# Designing a minibinder for an AraC family regulator

The target is a bacterial transcriptional regulator of the AraC family, possibly just one domain of it. Its binding site combines hydrophobic helical surfaces with polar side chains and exposed loop backbone.

Target sequence: MSNQFKVSKLWAQRLQEHHISLPAVLRRAGLPAGFFQQEKIYVTTAELFALWRAVGETSGDPVIGLKLGAEARLERYDPAAIAAVCSRSFRDAVQRIAFYKQLSCPEEIRIRTGRDETSVEFAFIQAEGDEPDVLVDICLSWIFSIGHRGTDGSIKPLRVELTRPVRHRELLEAHFGSRVRFKADRNVLVFRSSDLDRPFITHNPELLKVVGAQLETEVQARNASSDIGEQVKHTLRHSLAGRRPTLQHVAKDLHLSVRTLQRRLTDAGITFQQLVEETRRELAHHYLKQNAVELNEAAYLLGYEDANSFFRAFNVWEGTSPGEWRTQHRTPEMSARPSTQHHRRRHLTNRR

Starting binder, 88 residues: MKKKNKKLTKKQKELIEEFVELLVEIAESDDEVELSDEEVAEGIELFFIMAQGMNEAQLEITLIYFENNSSNKYLREFFEALREALKE

Modelled complex:
């Protein structure tokens, strides 16, 4: 799987405007002095996390990530942000962001729509596991600010849920205009469902077509410089849940004919089925490390028709059952259950 | 100039679509393609037609996009000049 993410050159200017020393950040992150002077900047997951940790440490501002993500100046928007505000609604914008954000950050953004409430969930797919609070804050604040701008300030979350321990509650609540719950299962912005479908006053289908074409060109240029296997796995990672993957669907998402995709796979000496299995294996590890994902749910998220098919495949991959594998790879904090677990499951909503 | 949000005719929308596609081609070019005086004049006319259908937020986002996200210097200068003309 390719671990290369684009970093916008606009960050250099934004950091300087917040009085953050670029040389100090680069030294702390172990990045070269000319890092921001490259024409196009690509980093691994580890480098991305190191960069944002260094920003947080150098800044000393506990909410610097919220400020950086909530850029109010349109002239600082990158093409993905422009495409988002040109969308017809907040739901449309979030779906577009979830697709294009993968060029710049190893995160999964998921919409879970209920009758009265809709959750926008953020999870990091990469195996690093320990994403910096600054980066999480940037991601949440950026999505919030897109919704805020598109609706002229009429949307705010009903609540925010964060996995981190309690800290800086008052500052976080002031930023979002809503309650923040800590020690939650996932990082989530929760909105009233009707707010997701509010029309954006910035909706602009003509410009969206232009910006979308530019973003698609960047996707295609990155794909042309990367292994076809990685391109397919990237696409699969976002399309497995609840359905069997098909070559036709993946070809459509990559803007290739089925014939062209098959030829490139054959030339690389790999099959579509091998890539499906590799992706499922990688995501299985990701899901099994999470407390909130039940074993049967993992099977569904990986696109298996039934749990037994998943259990058989997993045993072939790892030589052990999913349950045994999870036990060996759980964090000690996840295995320690407080005496109030019964109370938390019935009364406590901070996990919900 | 005061921004108006007028409805565009079907023909105007088609011309704008073609204009937007041309802008995309120029914006994505690494070449320093210089625009002729005639191309600039035609572009100004088409842009003002397009702007008639936009509110202030839509127009500002459009100008910012082309000013900040074009690799072609002459196109960026074109949109910077348009922004100045629209401040009236």

Initially, binder helix 3 lies against target L74, I82, V85, L207 and the I201–N204 loop, while binder helix 1 reaches target K209 and V210. All structures here are predictions, and the outcomes are computed from them, not measured. Each variant is built on and compared with the baseline, the best design so far.

## 1. Positions 20, 61 and 65

What happens with V to H at position 20, I to Y at 61 and Y to V at 65?

Result: Predicted binding is far weaker, with no reliable placement. In the baseline, binder V20 touches target V210, while binder I61 and Y65 cover the hydrophobic surface around target I82. The substitutions may spoil that fit.

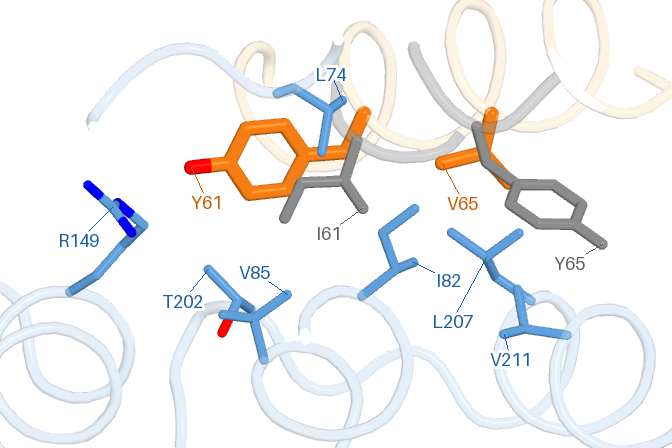
I to Y at 61 and Y to V at 65 near target L74, I82 and L207, with old side chains gray, new ones orange and target residues blue. Here and below, any dashes link polar atoms that lie close in one sampled model; the description keeps to bonds found in a majority of the models.

## 2. Positions 28, 57, 58 and 68

How do E to P at position 28, A to S at 57, Q to I at 58 and N to S at 68 fare?

Result: The variant scores far below the baseline, and its position is uncertain. Isoleucine cannot reproduce binder Q58's hydrogen bond to the target H203 backbone, and proline may disturb helix 1, but neither effect is isolated.

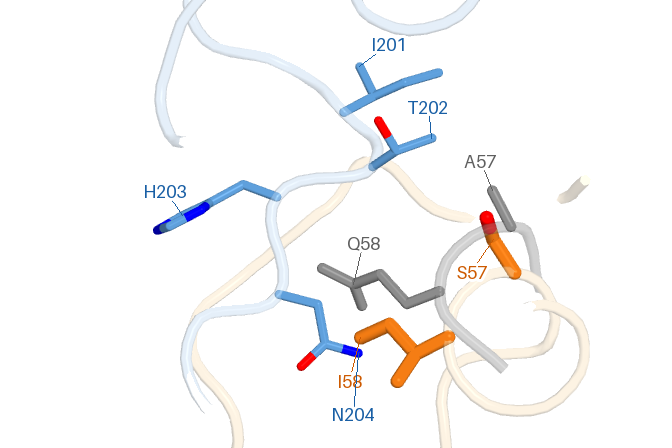
Q to I at 58 and A to S at 57 beside target I201–N204.

## 3. Positions 25, 32, 41 and 88

What about E to A at position 25, E to P at 32, A to D at 41 and E to R at 88?

Result: The set is predicted to be helpful and joins the baseline. None of these positions consistently touches the target, and binder I61 loses contact with target I82, so contacts do not explain the gain.

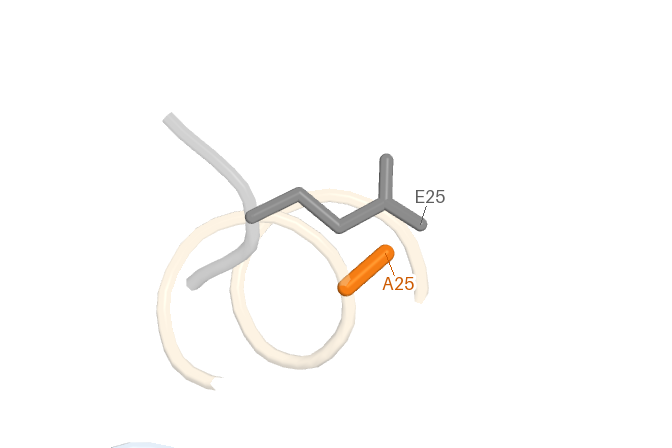
E to A at 25, with no target residue close enough to draw.

## 4. Position 50

What does M to Q at position 50 do?

Result: It is computed to be strongly unfavorable, leaving no dependable binding arrangement. Binder M50, in helix 2, has no persistent target contact here, so its hydrophobic side chain may instead support the fold.

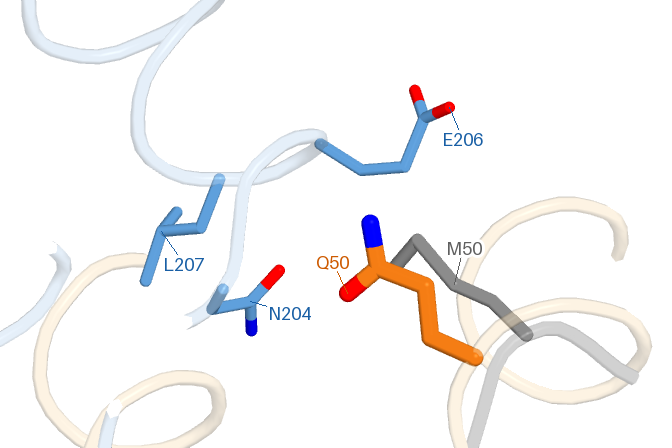
M to Q at 50 near target N204, E206 and L207.

## 5. Positions 54, 60, 65 and 68

What follows from M to S at position 54, E to I at 60, Y to W at 65 and N to V at 68?

Result: The variant is predicted to bind much more weakly and cannot be placed reliably. Binder Y65 hydrogen-bonds to target Q214, and binder N68 to the target E75 backbone. Bulkier tryptophan and nonpolar valine may disrupt these bonds.

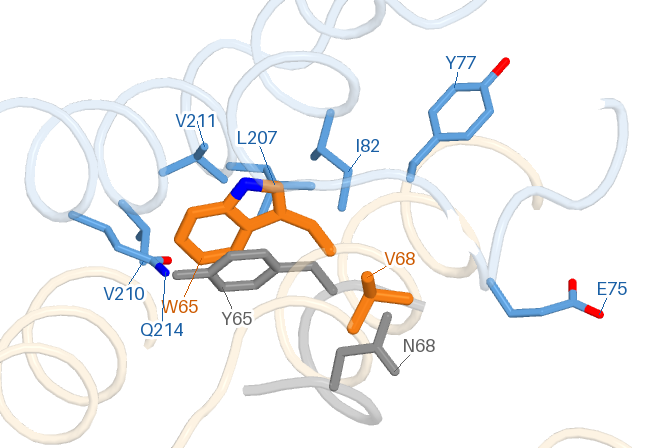
Y to W at 65 and N to V at 68, overlaid on the earlier pose near target E75 and Q214.

## 6. Position 61

How does I to Y at position 61 fare alone?

Result: It is predicted to be very harmful, with no clear docking position. Binder I61 nestles against target L74, V85 and T202, probably leaving too little room for an aromatic ring.

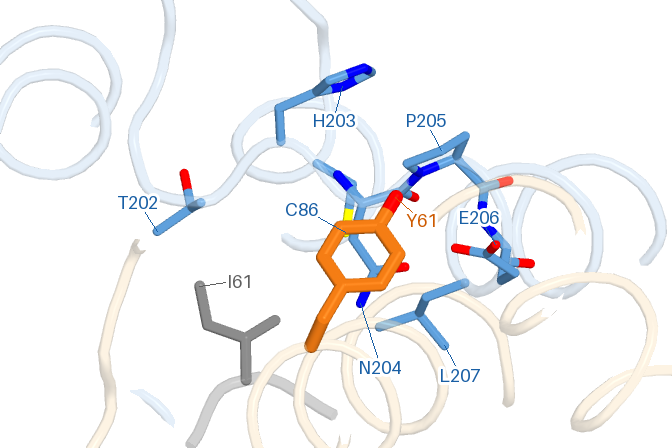
I to Y at 61, overlaid on the earlier pose near target C86, T202 and L207.

## 7. Positions 58, 64, 65 and 83

What comes of Q to I at position 58, I to R at 64, Y to S at 65 and R to K at 83?

Result: Predicted binding is much weaker, and the complex is uncertain. Binder I64 ordinarily rests against target L74 and E75. Adding charge there while removing binder Q58's amide and Y65's ring plausibly undermines several contacts together.

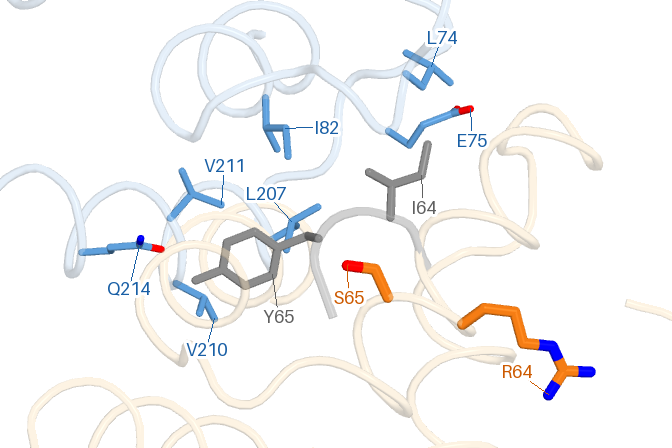
I to R at 64 and Y to S at 65, overlaid on the earlier pose near target L74, E75 and L207.

## 8. Position 68

Does N to D at position 68 matter?

Result: The variant scores far below the baseline. The hydrogen bond to the target E75 backbone disappears. Aspartate lacks asparagine's donor group, and its charge may also repel that glutamate.

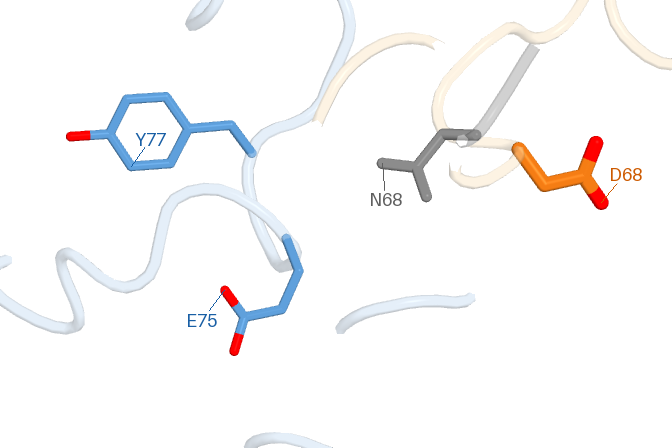
N to D at 68 beside target E75 and Y77.

## 9. Position 77

What is the effect of E to L at position 77?

Result: Predicted binding is stronger, and the substitution is kept. Neither side chain makes a lasting target contact. Leucine might stabilize binder helix 4, but the contacts offer no explanation.

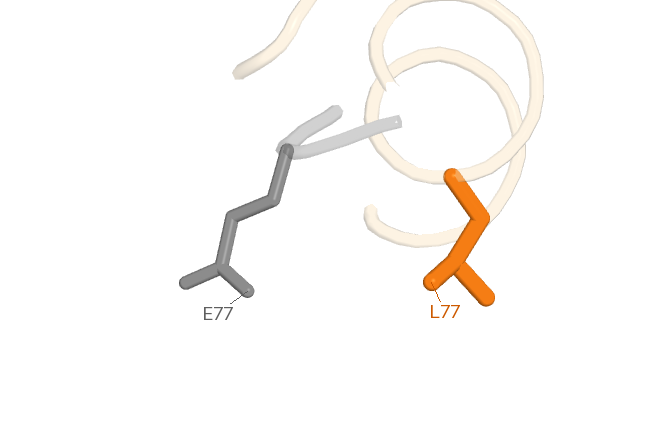
E to L at 77, with the old binder overlaid on the new pose and no target residue close enough to draw.

## 10. Positions 21, 27 and 50

What about E to D at position 21, A to P at 27 and M to A at 50?

Result: The combination is computed to be highly unfavorable, without a trustworthy placement. In this baseline, binder A27 and M50 touch target Q214 and E206, respectively. Proline may distort helix 1, and alanine lacks methionine's reach.

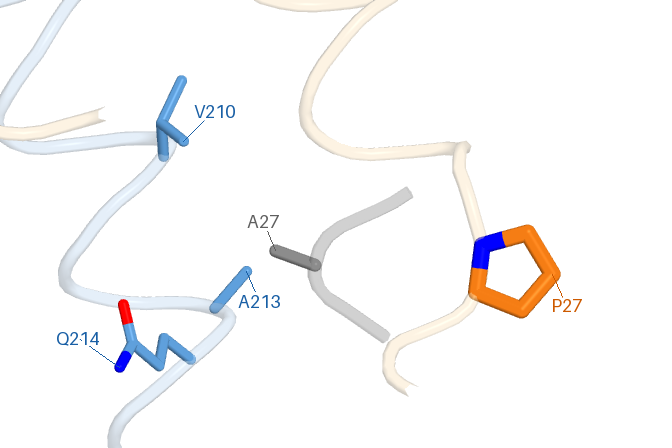
A to P at 27, overlaid on the earlier pose near target V210, A213 and Q214.

## 11. Positions 28, 62 and 64

How do E to H at position 28, T to I at 62 and I to M at 64 fare?

Result: Together they are predicted to be very harmful. Binder H28 gains contacts with target A213 and Q214, and binder M64 keeps isoleucine's partners. Binder I62 trades a hydrogen bond to target N204 for contact with L207, possibly a costly exchange.

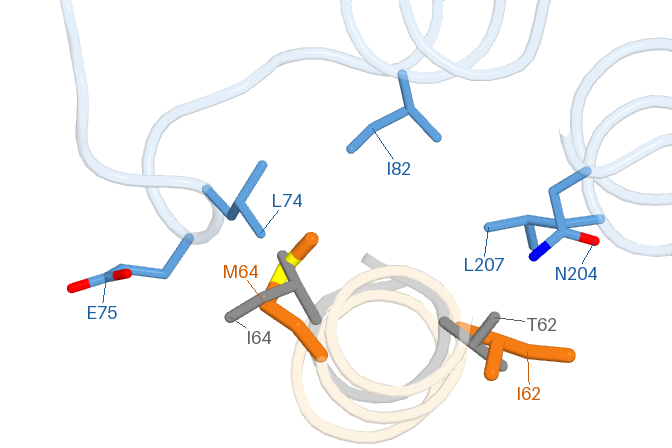
I to M at 64 and T to I at 62 near target L74, N204 and L207.

## 12. Position 62

What does T to S at position 62 change?

Result: The variant is predicted to bind far more weakly. The hydrogen bond to target N204 survives, but binder V24, A27 and M50 lose contacts, while F66 reaches target L207. Threonine's extra carbon may help seat the binder.

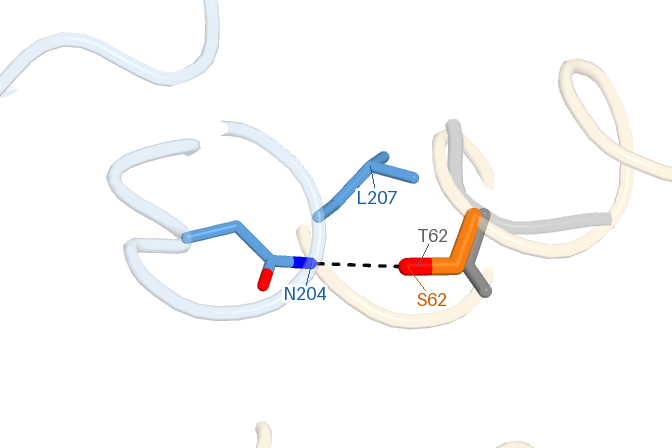
T to S at 62 beside target N204 and L207.

## 13. Positions 23, 28 and 58

What happens with L to K at position 23, E to D at 28 and Q to Y at 58?

Result: The variant scores far below the baseline. The binder shifts, with position 23 leaving target V210 and position 58 leaving target T202 and H203. Losing both a hydrophobic contact and a backbone hydrogen bond may explain the drop.

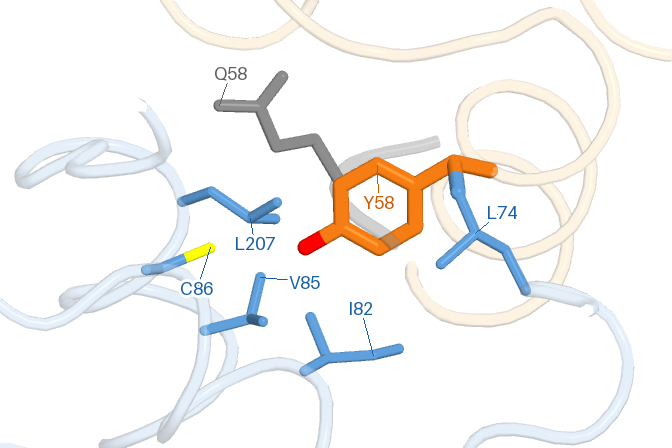
Q to Y at 58 near target L74, I82 and V85, with the old binder overlaid on the new pose.

## 14. Position 61

How does I to Y at position 61 fare on the present baseline?

Result: It is again computed to be strongly unfavorable, with no convincing placement. This supports the inference that space beside target L74 and V85 is limited.

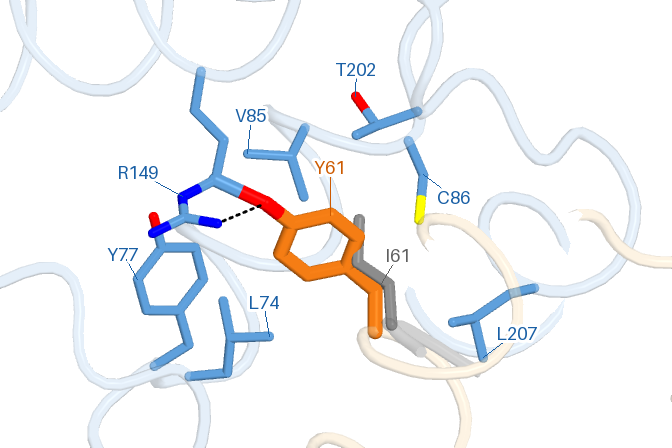
I to Y at 61 near target L74, V85 and T202.

## 15. Positions 61, 67 and 72

What follows from I to V at position 61, E to K at 67 and N to K at 72?

Result: The variant is predicted to bind more tightly and becomes the baseline. Binder V61 keeps target L74 and V85 and exchanges T202 for I82. Neither lysine steadily touches the target. Binder helix 1 loses contacts, while Y74 in helix 4 meets target V210 and Q214. The bond from binder N68 to target E75, absent in the preceding baseline, returns. Smaller valine may permit this reseating, but no single substitution can take credit.

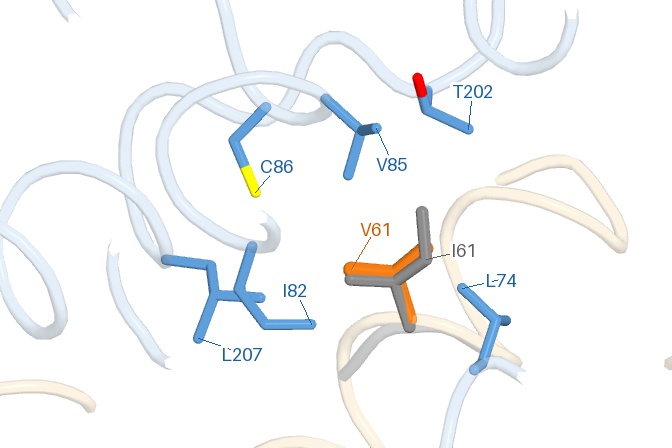
I to V at 61 near target L74, I82 and V85.

## 16. Positions 65, 77, 78 and 81

What comes of Y to V at position 65, L to F at 77, F to V at 78 and A to Q at 81?

Result: Predicted binding is much weaker. Binder position 65 loses target V210, V211 and Q214, and position 78 loses target E206 and L207. New contacts from binder F77 apparently cannot compensate.

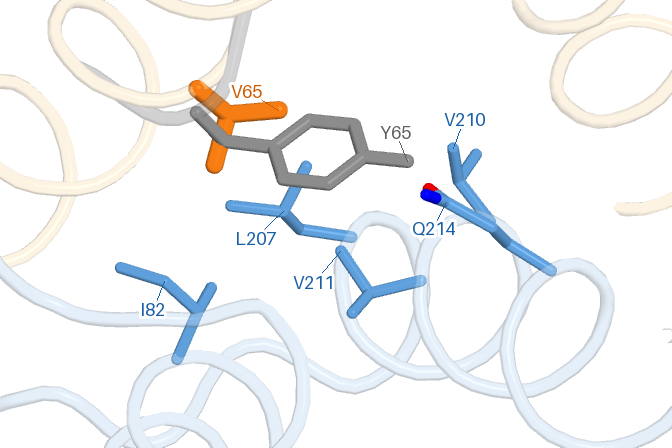
Y to V at 65 near target I82, L207 and Q214.

## 17. Position 62

What does T to Q at position 62 do?

Result: It is predicted to be harmless, scoring about the same, and is not kept. Glutamine preserves the hydrogen bond to target N204 and adds contact with L207, perhaps offsetting binder F78's loss of target E206 and L207.

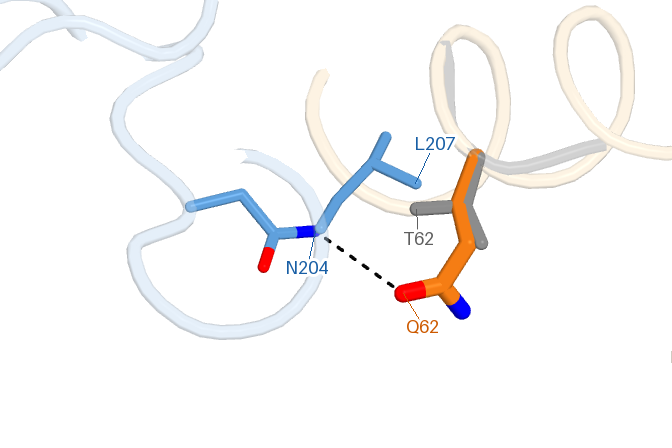
T to Q at 62 beside target N204 and L207.

## The final design

Variant 15 is the best overall and scores far above the start. It carries the substitutions from variants 3, 9 and 15.

Final sequence: MKKKNKKLTKKQKELIEEFVELLVAIAESDDPVELSDEEVDEGIELFFIMAQGMNEAQLEVTLIYFKNNSSKKYLRLFFEALREALKR

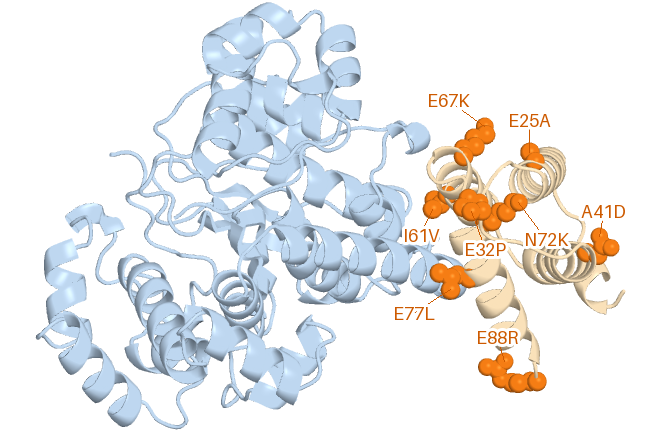
The final complex, with the target pale blue, the binder pale orange and side chains that differ from the start as orange spheres.

## What this target wants

The predictions favor a hydrophobic face on binder helix 3: compact valine or isoleucine at 61, isoleucine at 64, and tyrosine at 65, spanning target I82 to Q214. Polar groups flank this face. Binder N55, Q58 and N68 hydrogen-bond to the target backbone, while threonine or glutamine at 62 bonds to target N204.

In the final model, binder helix 4 adds aromatic Y74 and F78 against target V210, small A81 and A85 against target E206, and a salt bridge from E84 to target K209. Binder M50 also meets target E206.

The single substitutions predicted to be harmful, and so best avoided, are glutamine at 50, tyrosine at 61, serine at 62 and aspartate at 68. Replacing binder Q58 or Y65, or putting proline in helix 1, also looks unfavorable, though that evidence comes only from combinations.